# Tuning an antibody Fv against a bacterial B12-binding domain protein

The target was a bacterial B12-binding domain-containing protein, possibly just one domain of it. The site was a mostly helical surface with an acidic loop beside a hydrophobic patch.

Target sequence: MADFGGMQDAFVHCDQDKLVGLVNAALSEDTPAIDILNQGLIAGMDIVGEKMDNGDMFIPEVLMSARAMEAYVKF

Starting Fv: VH: QVQLQQSGAELVRPGTSVKVSCKASGYTFTDYLIEWIKQRPGQGLEWIGVIDPLFGYTNYNEKFRVKATLTADKSSSTAYMQLSSLTSDDSAVYFCARSGFRYWGQGTLVTVSA VL: DIVMTQAAPSVPVTPGESVSISCRSSKSVDEEDGGNILFWFLQRPGQSPQVLIYRISNRASGVPDRFSGSGSGTAFTLRISRVEAEDVGVYYCMQLEESPITFGSGTRLEIK

This is the structural model for those sequences.
């Protein structure tokens, strides 16, 4: 079972290494890439949007896996 | 039933290009990434790169960044790999695989011969 | 790039016996980041690779329980108990920790 909550948390806290590890673990478990995008990354971006009032958390380098994350987060 | 059906063997001359196809069925094509892998005779497996068929984004192994071009056609559920400026080192079997690596195409033999 | 090393290019085995195939990685990763993401594949003659083990120790669907994976850090092992004739082929390890994905050089299982 993919850890979408962990992905959201890693994204919110800009923990690049953890996010890449969780995305790659989900990919290794045959998790659909669309589910990683929607339930992990987009859900995490919604949380970040609510928190941006207090600081600059959104950094493009938060994208973690060159394989998948650059494709999903930069769109 | 998930299936990745690859195009047939290619016999081509050095300096030309070739395009290998990988047609997906049995699942929603845009839900998964497509990986491409090279295997030369008597040698192991080398990862070429990956494509996201939903958005067209790619990530390449640096060794193949100039050699290979990955594309996808959502309307036909088909991923493509084009190899350019072919040399004898490009002679190999090429596989496509769905992310997670549970489903592989049957392989496409490319032979580069003068 | 993470280098995956399979020191044994081939391993002969008598049917019914057990065998272990080793794989080492040039780099370790923190287990809190989803753990070590290491696969084992079998490629039978003339076939595509088939996943046996994902994330070090999880058997893929349909893989018999006589296949098991273990390891941590930089050292990983595939164990095959009660080897059968259909187990003939080349075994590869693969890491999905970071790009580029890399494979071990392969270990051929030969039955006497």
């Amino acid at each position: 079972m993919a850890d979408f909550g962990g992905m959201q948390d890693a994204f919110v806290h800009c923990d690049q290494d953890k996010l890449v590890g969780l995305v790659n673990a989900a990919l290794s478990e045959d998790t659909p890439a669309i589910d990683i995008l929607n339930q992990g990354l987009i859900a995490g971006m919604d949380i970040v949007g609510e928190k941006m009032d207090n600081g600059d958390m959104f950094i493009p380098e938060v994208l973690m896996s060159a394989r998948a994350m650059e494709a999903y987060v930069k769109f | 039933q998930v299936q990745l059906q690859q195009s047939g063997a290619e016999l081509v001359r050095p300096g030309t290009s070739v395009k290998v196809s990988c047609k997906a069925s049995g699942y929603t094509f845009t839900d998964y990434l497509i990986e491409w892998i090279k295997q030369r005779p008597g040698q192991g497996l080398e990862w070429i790169g990956v494509i996201d068929p939903l958005f067209g984004y790619t990530n390449y192994n640096e060794k193949f960044r100039v050699k290979a071009t990955l594309t996808a056609d959502k309307s036909s559920s088909t991923a493509y790999m084009q190899l350019s400026s072919l040399t004898s080192d490009d002679s190999a079997v090429y596989f496509c695989a769905r992310s997670g690596f549970r489903y592989w195409g049957q392989g496409t033999l490319v032979t580069v011969s003068a | 790039d993470i280098v995956m090393t399979q020191a044994a290019p081939s391993v002969p085995v008598t049917p019914g016996e057990s065998v272990s195939i080793s794989c080492r990685s040039s780099k370790s990763v923190d287990e809190e980041d989803g753990g070590n993401i290491l696969f084992w594949f079998l490629q039978r003659p003339g076939q595509s690779p088939q996943v046996l083990i994902y994330r070090i120790s999880n058997r893929a669907s349909g893989v018999p329980d006589r296949f098991s994976g273990s390891g941590s850090g930089t050292a990983f092992t595939l164990r095959i108990s009660r080897v059968e004739a259909e187990d003939v082929g080349v075994y590869y390890c693969m890491q999905l920790e970071e790009s580029p994905i890399t494979f071990g050089s392969g270990t051929r299982l030969e039955i006497k």

Numbering runs sequentially along each chain; antibody residues are marked VH or VL, and unmarked residues belong to the target. All structures and binding effects here were computed, and none was measured.

At the outset, VL lay along the helix carrying N24 and S28, VH CDR-H1 followed the D30 to I34 stretch, and CDR-H2 met L37 and the region from R67 to Y72. Each step was compared with the reference, the best design up to that point.

## Step 1: VH D31L/VL Y54K

VH D31, in CDR-H1, made main-chain hydrogen bonds with A33 and I34 and leaned on I34. VL Y54, a framework residue, lay against E29. It would seem from the prediction that the pair left affinity far lower. No reliable binding mode emerged, and either substitution could have been responsible.

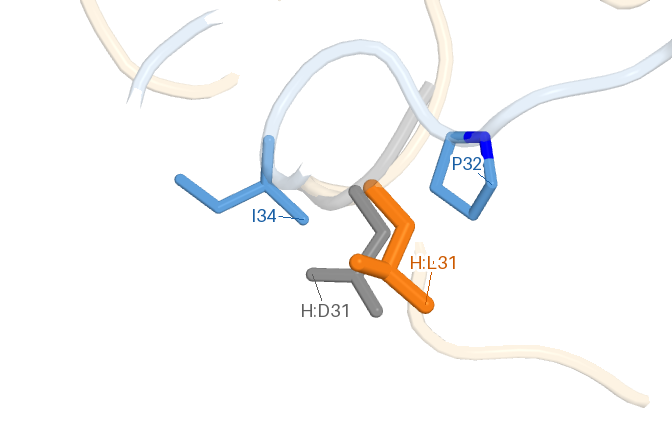
VH D31L near P32 and I34, overlaid on the reference pose, with the old side chain gray, the new one orange and target residues blue. In every panel, a dashed line is a polar contact in that particular model; some don't hold up in repeat predictions, and the text doesn't count them.

## Step 2: VH D31N

This substitution put an amide in place of the carboxylate beside I34. Predicted binding surpassed that of the reference, and VH D31N was carried forward.

The asparagine kept the same contacts. Elsewhere, VH Y57 reached V73 and VH N59 hydrogen-bonded to the K74 backbone, while VH E35 and VH V50 let go of R67 and VH Y32 left D30. Shedding a negative charge near the acidic loop, with little change of shape, probably helped.

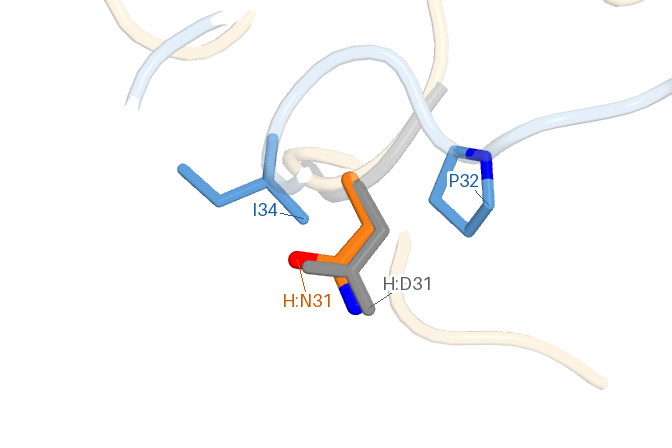
VH D31N with P32 and I34.

## Step 3: VL Y54Q

Glutamine replaced the tyrosine resting against E29. Following VL Y54Q, the modelled complex was much less stable. The Fv could no longer be placed with confidence, suggesting that E29 needed the broad face of the tyrosine ring.

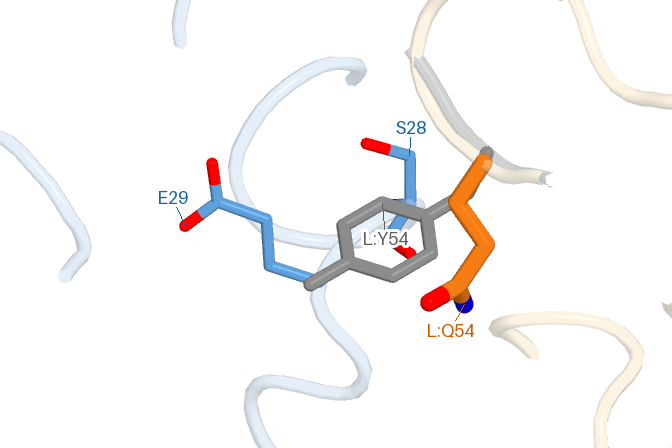
VL Y54Q overlaid on the reference pose, with S28 and E29.

## Step 4: VL L96D

VL L96, in CDR-L3, touched N24 and hydrogen-bonded to it through the main chain. The computed verdict on aspartate was a probable large impairment.

The hydrogen bond survived, and both VL D96 and VH E35 formed salt bridges with R67. But the pose shifted, losing the packing against N24 and the recent contacts with V73 and K74. The salt bridges apparently did not make up for these losses.

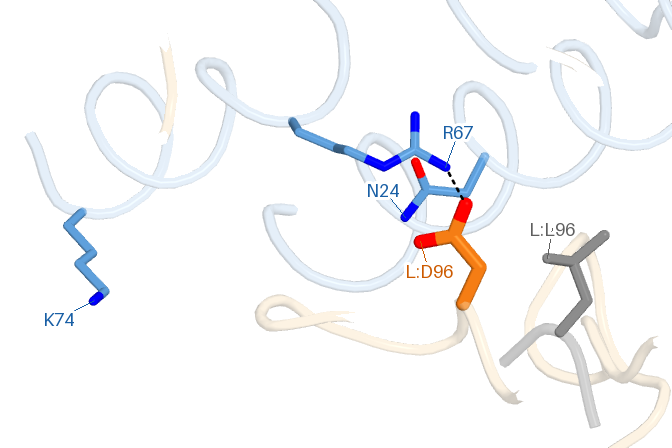
VL L96D with N24, R67 and K74.

## Step 5: VH Y32E/Y57T

VH Y32 in CDR-H1 covered P32, and VH Y57 in CDR-H2 covered V73. The two substitutions appeared to leave predicted affinity much lower, with no dependable pose. Both removed a ring from a nonpolar contact, and the glutamate added charge near D30; any of these changes might have mattered.

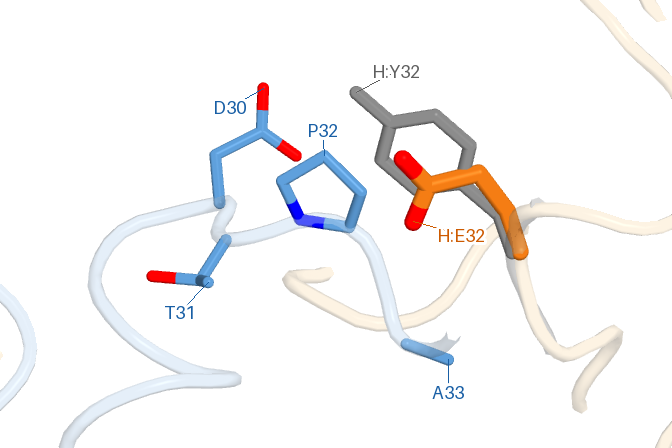
VH Y32E overlaid on the reference pose, with D30, T31, P32 and A33.

## Step 6: VH E35K/VL L96Y

VH E35, in CDR-H1, by now had no steady partner, while VL L96 still met N24. The variant's expected binding exceeded that of the reference, and both substitutions were kept.

Both new residues hydrogen-bonded to the backbone of F75, and the tyrosine nestled against N24, L27 and F75. VH W47 and VL S99 also closed around F75, and VH L33 gained Y72, though the packing of VH Y57 with V73 and of VL R55 with E29 lapsed. F75 ends the modelled chain, so a lysine plausibly suited its terminal carboxylate while the tyrosine enclosed its ring. The credit could not be divided.

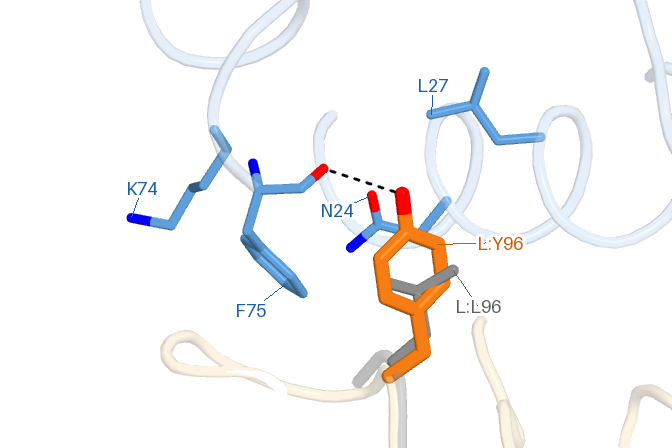
VL L96Y with N24, L27, K74 and F75.

## Step 7: VH L33E/VL G35P

VH L33 sat against A33 and Y72; VL G35, in CDR-L1, made no lasting contact. After these substitutions the complex was predicted to be far less stable, and its arrangement was uncertain. A carboxylate would fit poorly in that hydrophobic spot, but the proline may also have distorted its loop.

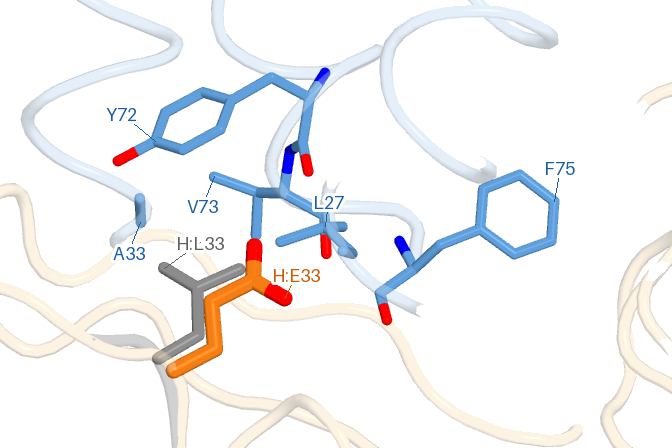
VH L33E with L27, A33, Y72, V73 and F75.

## Step 8: VH Y32W/N59L

VH Y32 lay on P32, while VH N59, in CDR-H2, touched K74 and hydrogen-bonded to the backbone of V73 and K74. The prediction for this pair was a probable severe impairment, without a credible docking. Leucine cannot make those side-chain hydrogen bonds, and tryptophan may have been too bulky beside P32.

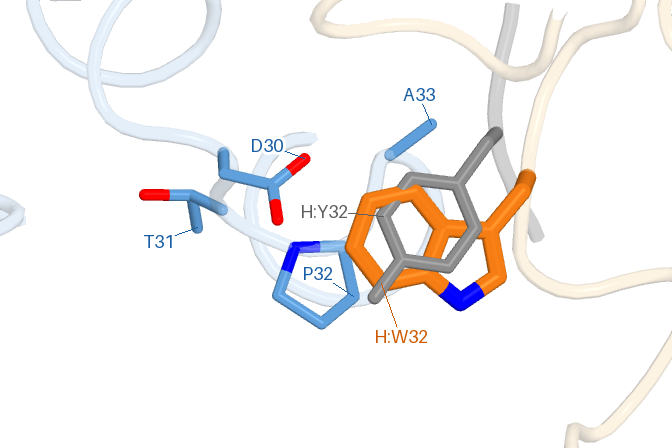
VH Y32W with D30, T31, P32 and A33.

## Step 9: VH G100Q/VL Y96H

VH G100, in CDR-H3, only grazed L27, S28 and D30, whereas VL Y96 engaged N24, L27 and F75. It seemed that the pair left computed affinity far lower, and no convincing pose was found. There may have been no room for a side chain at the glycine, and histidine would lack the tyrosine's reach.

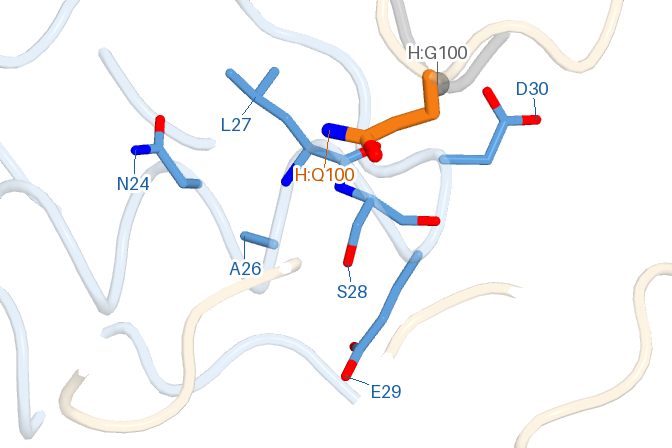
VH G100Q overlaid on the reference pose, with N24, A26, L27, S28, E29 and D30.

## Step 10: VL E97V/E98G

These CDR-L3 glutamates both brushed F75, and VL E97 also brushed N24. Modelled binding by the variant was stronger than that of the reference, so both substitutions were carried forward.

The new residues still only skimmed F75, but VH Y57 regained V73 and VL R55 settled back against E29. Direct contacts explained little. Removing negative charge near the C-terminus of an acidic target was a plausible cause, though neither substitution was tested alone.

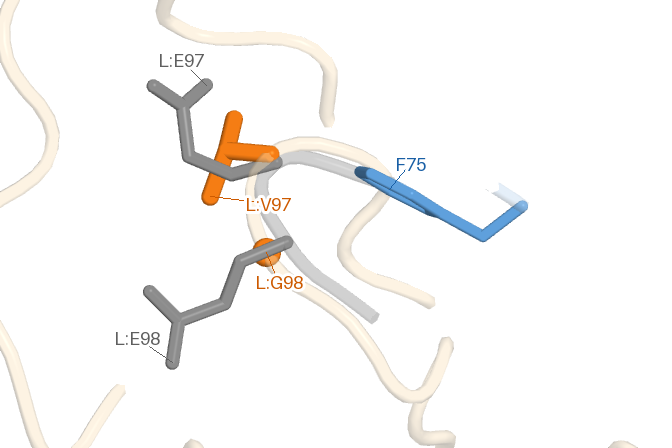
VL E97V/E98G with F75.

## Step 11: VH Y57F/VL Y96K

VH Y57 now lay across M69 and V73, and VL Y96 still held N24, L27 and F75. With both replaced, the modelled complex was much less stable and had no well-defined pose. Losing the ring beside F75 seemed the more drastic change, but the missing hydroxyl at VH 57 could have contributed.

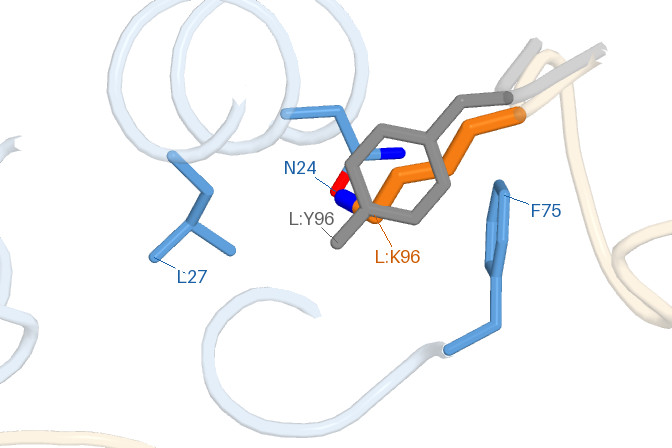
VL Y96K overlaid on the reference pose, with N24, L27 and F75.

## Step 12: VL G98A

VL G98 made only glancing contact with F75. The computed effect of alanine was a probable wash, and the reference kept its glycine. The alanine was just as peripheral, although VL R55 lost its packing against E29. Either small, neutral residue seemed acceptable here.

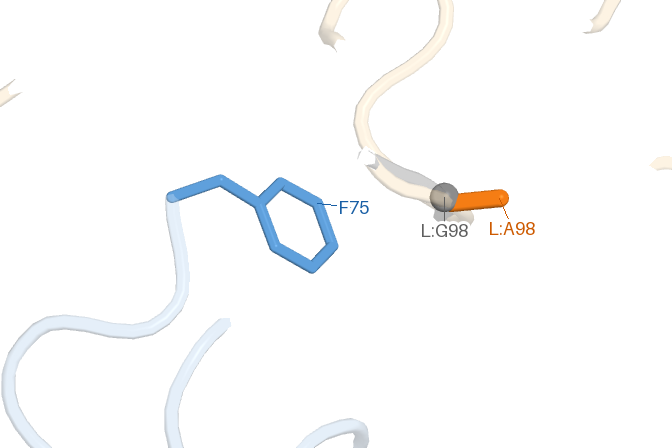
VL G98A with F75.

## Step 13: VH F55G/G100D

VH F55, in CDR-H2, rested against L37, and VH G100 lay just within reach of L27 and D30. Together the substitutions appeared to lower predicted affinity sharply, leaving the pose unresolved. One stripped away a hydrophobic contact and the other put an acid near D30, so either could have accounted for it.

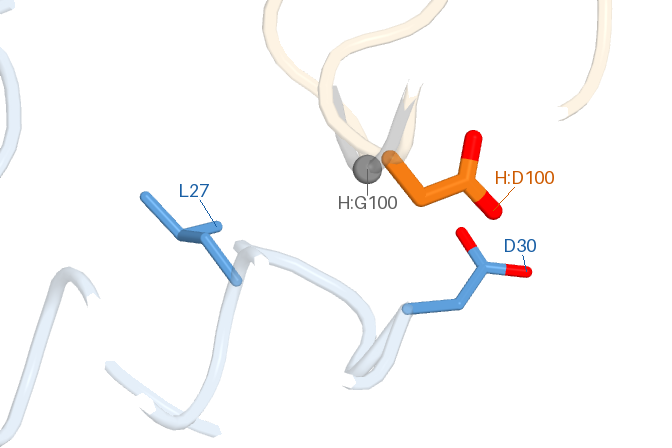
VH G100D overlaid on the reference pose, with L27 and D30.

## Step 14: VH R98S

VH R98, in CDR-H3, formed a salt bridge with D30. Predicted binding by the serine variant trailed the reference badly, and no trustworthy pose remained. Serine has neither the charge nor the length to pair with D30, so this single substitution pointed to the salt bridge as an anchor.

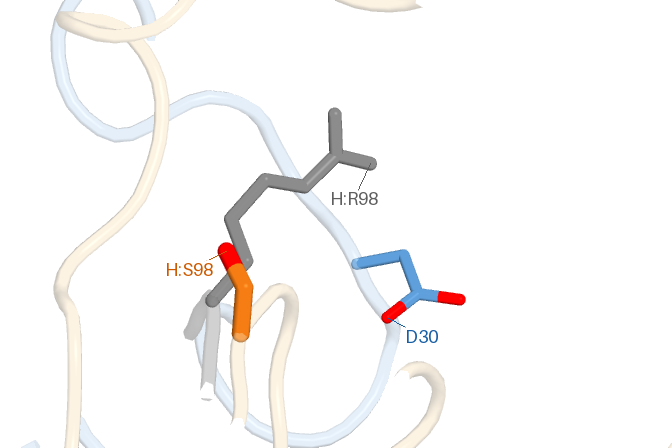
VH R98S with D30.

## Step 15: VH D52G/VL S99T

VH D52, in CDR-H2, abutted Y72, and VL S99, in CDR-L3, abutted F75. Following these substitutions, the computed complex was far less stable.

The glycine lost Y72, and the threonine only brushed K74 and F75. The hydrogen bonds from VH N59 to V73 and from VL Y96 to F75 disappeared, as did the packing of VL R55 with E29. The pair seemed to loosen the hold on the target's tail.

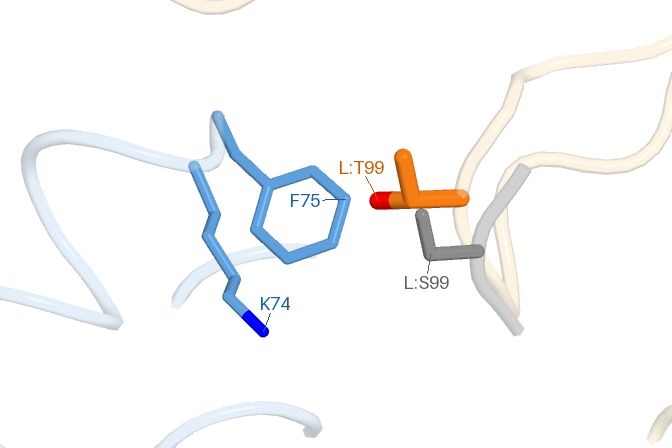
VL S99T with K74 and F75.

## Step 16: VL D33T

VL D33, in CDR-L1, touched K18 at the edge of the site. Threonine seemed to leave predicted affinity about where it was, and it was not adopted. It touched D17 instead, presumably trading one minor contact for another.

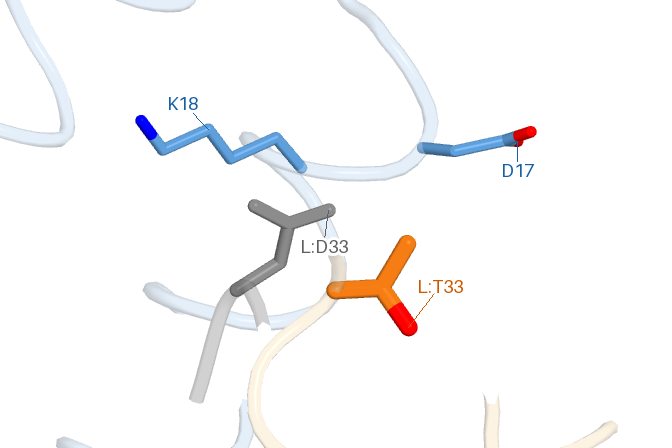
VL D33T with D17 and K18.

## Step 17: VH D52M/N59Q

VH D52 met Y72, and VH N59 bonded to the V73 and K74 backbone. The variant's expected binding fell far short of the reference.

Methionine still touched Y72 and glutamine still touched K74, but those hydrogen bonds were gone. VH L33 lost Y72, and VH W47 and VH V50 lost F75, although VL Y96 gained a main-chain bond to N24. The longer side chains may have pushed the tail out of its seat.

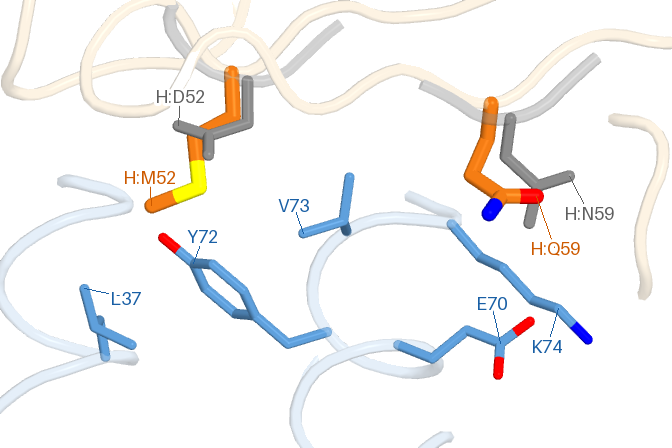
VH D52M/N59Q with L37, E70, Y72, V73 and K74.

## Step 18: VL Y54H/S99M

VL Y54 lay against E29 and VL S99 against F75. With the pair in place, the complex was predicted to be much less stable. Both contacts persisted, and histidine even added a hydrogen bond to the S28 backbone, so the contacts did not explain the drop.

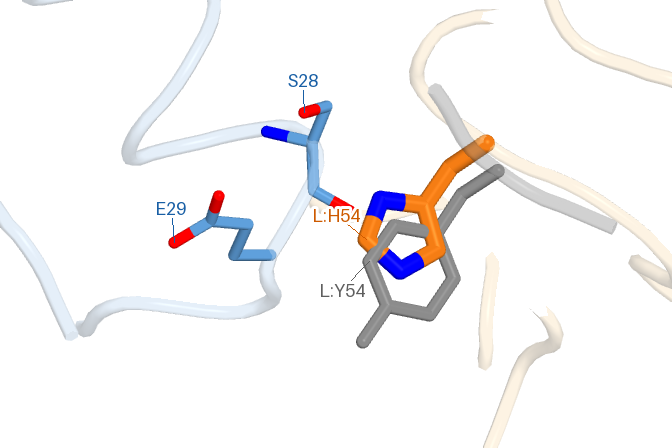
VL Y54H with S28 and E29.

## The best design and what the target wants

The best design was the reference from step 10, carrying VH D31N/E35K and VL L96Y/E97V/E98G. It was predicted to bind far better than the starting Fv, with a confidently modelled interface.

Final Fv: VH: QVQLQQSGAELVRPGTSVKVSCKASGYTFTNYLIKWIKQRPGQGLEWIGVIDPLFGYTNYNEKFRVKATLTADKSSSTAYMQLSSLTSDDSAVYFCARSGFRYWGQGTLVTVSA VL: DIVMTQAAPSVPVTPGESVSISCRSSKSVDEEDGGNILFWFLQRPGQSPQVLIYRISNRASGVPDRFSGSGSGTAFTLRISRVEAEDVGVYYCMQYVGSPITFGSGTRLEIK

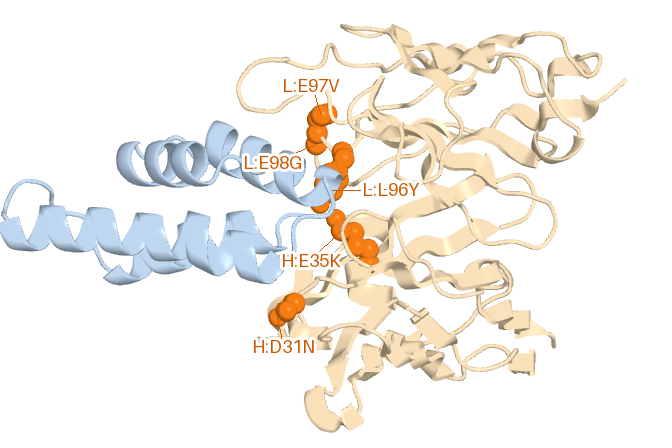
The final complex, with the target pale blue, the Fv pale orange and side chains that differ from the start as orange spheres.

At the acidic loop, the predictions favored arginine at VH 98 for D30 and tyrosine at VL 54 for E29, each supported by a single substitution. VL R55 and VH R102 supplied further positive charge there. At VH 31, neutral asparagine was preferred to aspartate.

At the tail, they favored enclosing F75 with VL Y96, VH W47, VH V50 and a small VL S99, while VH K35 and VH N59 bonded to the target's backbone. Neutral residues suited VL 97 and 98. If the natural chain continues beyond F75, this arrangement might not carry over.

Between these regions, the favored design kept VH Y32 on P32, VH L33 against A33 and Y72, VH F55 on L37 and VH Y57 across M69 and V73. It also retained the short VH D52 and the glycine at VH 100. All of these were probed only in pairs, so their individual importance remained uncertain.

The predictions argued against adding acids near the loop or tail, stripping aromatic contacts, and lengthening the side chains that fit closely around the tail. VL 33 and VL 98 tolerated the modest changes tried, whereas a new salt bridge or hydrogen bond was no guarantee of better predicted binding.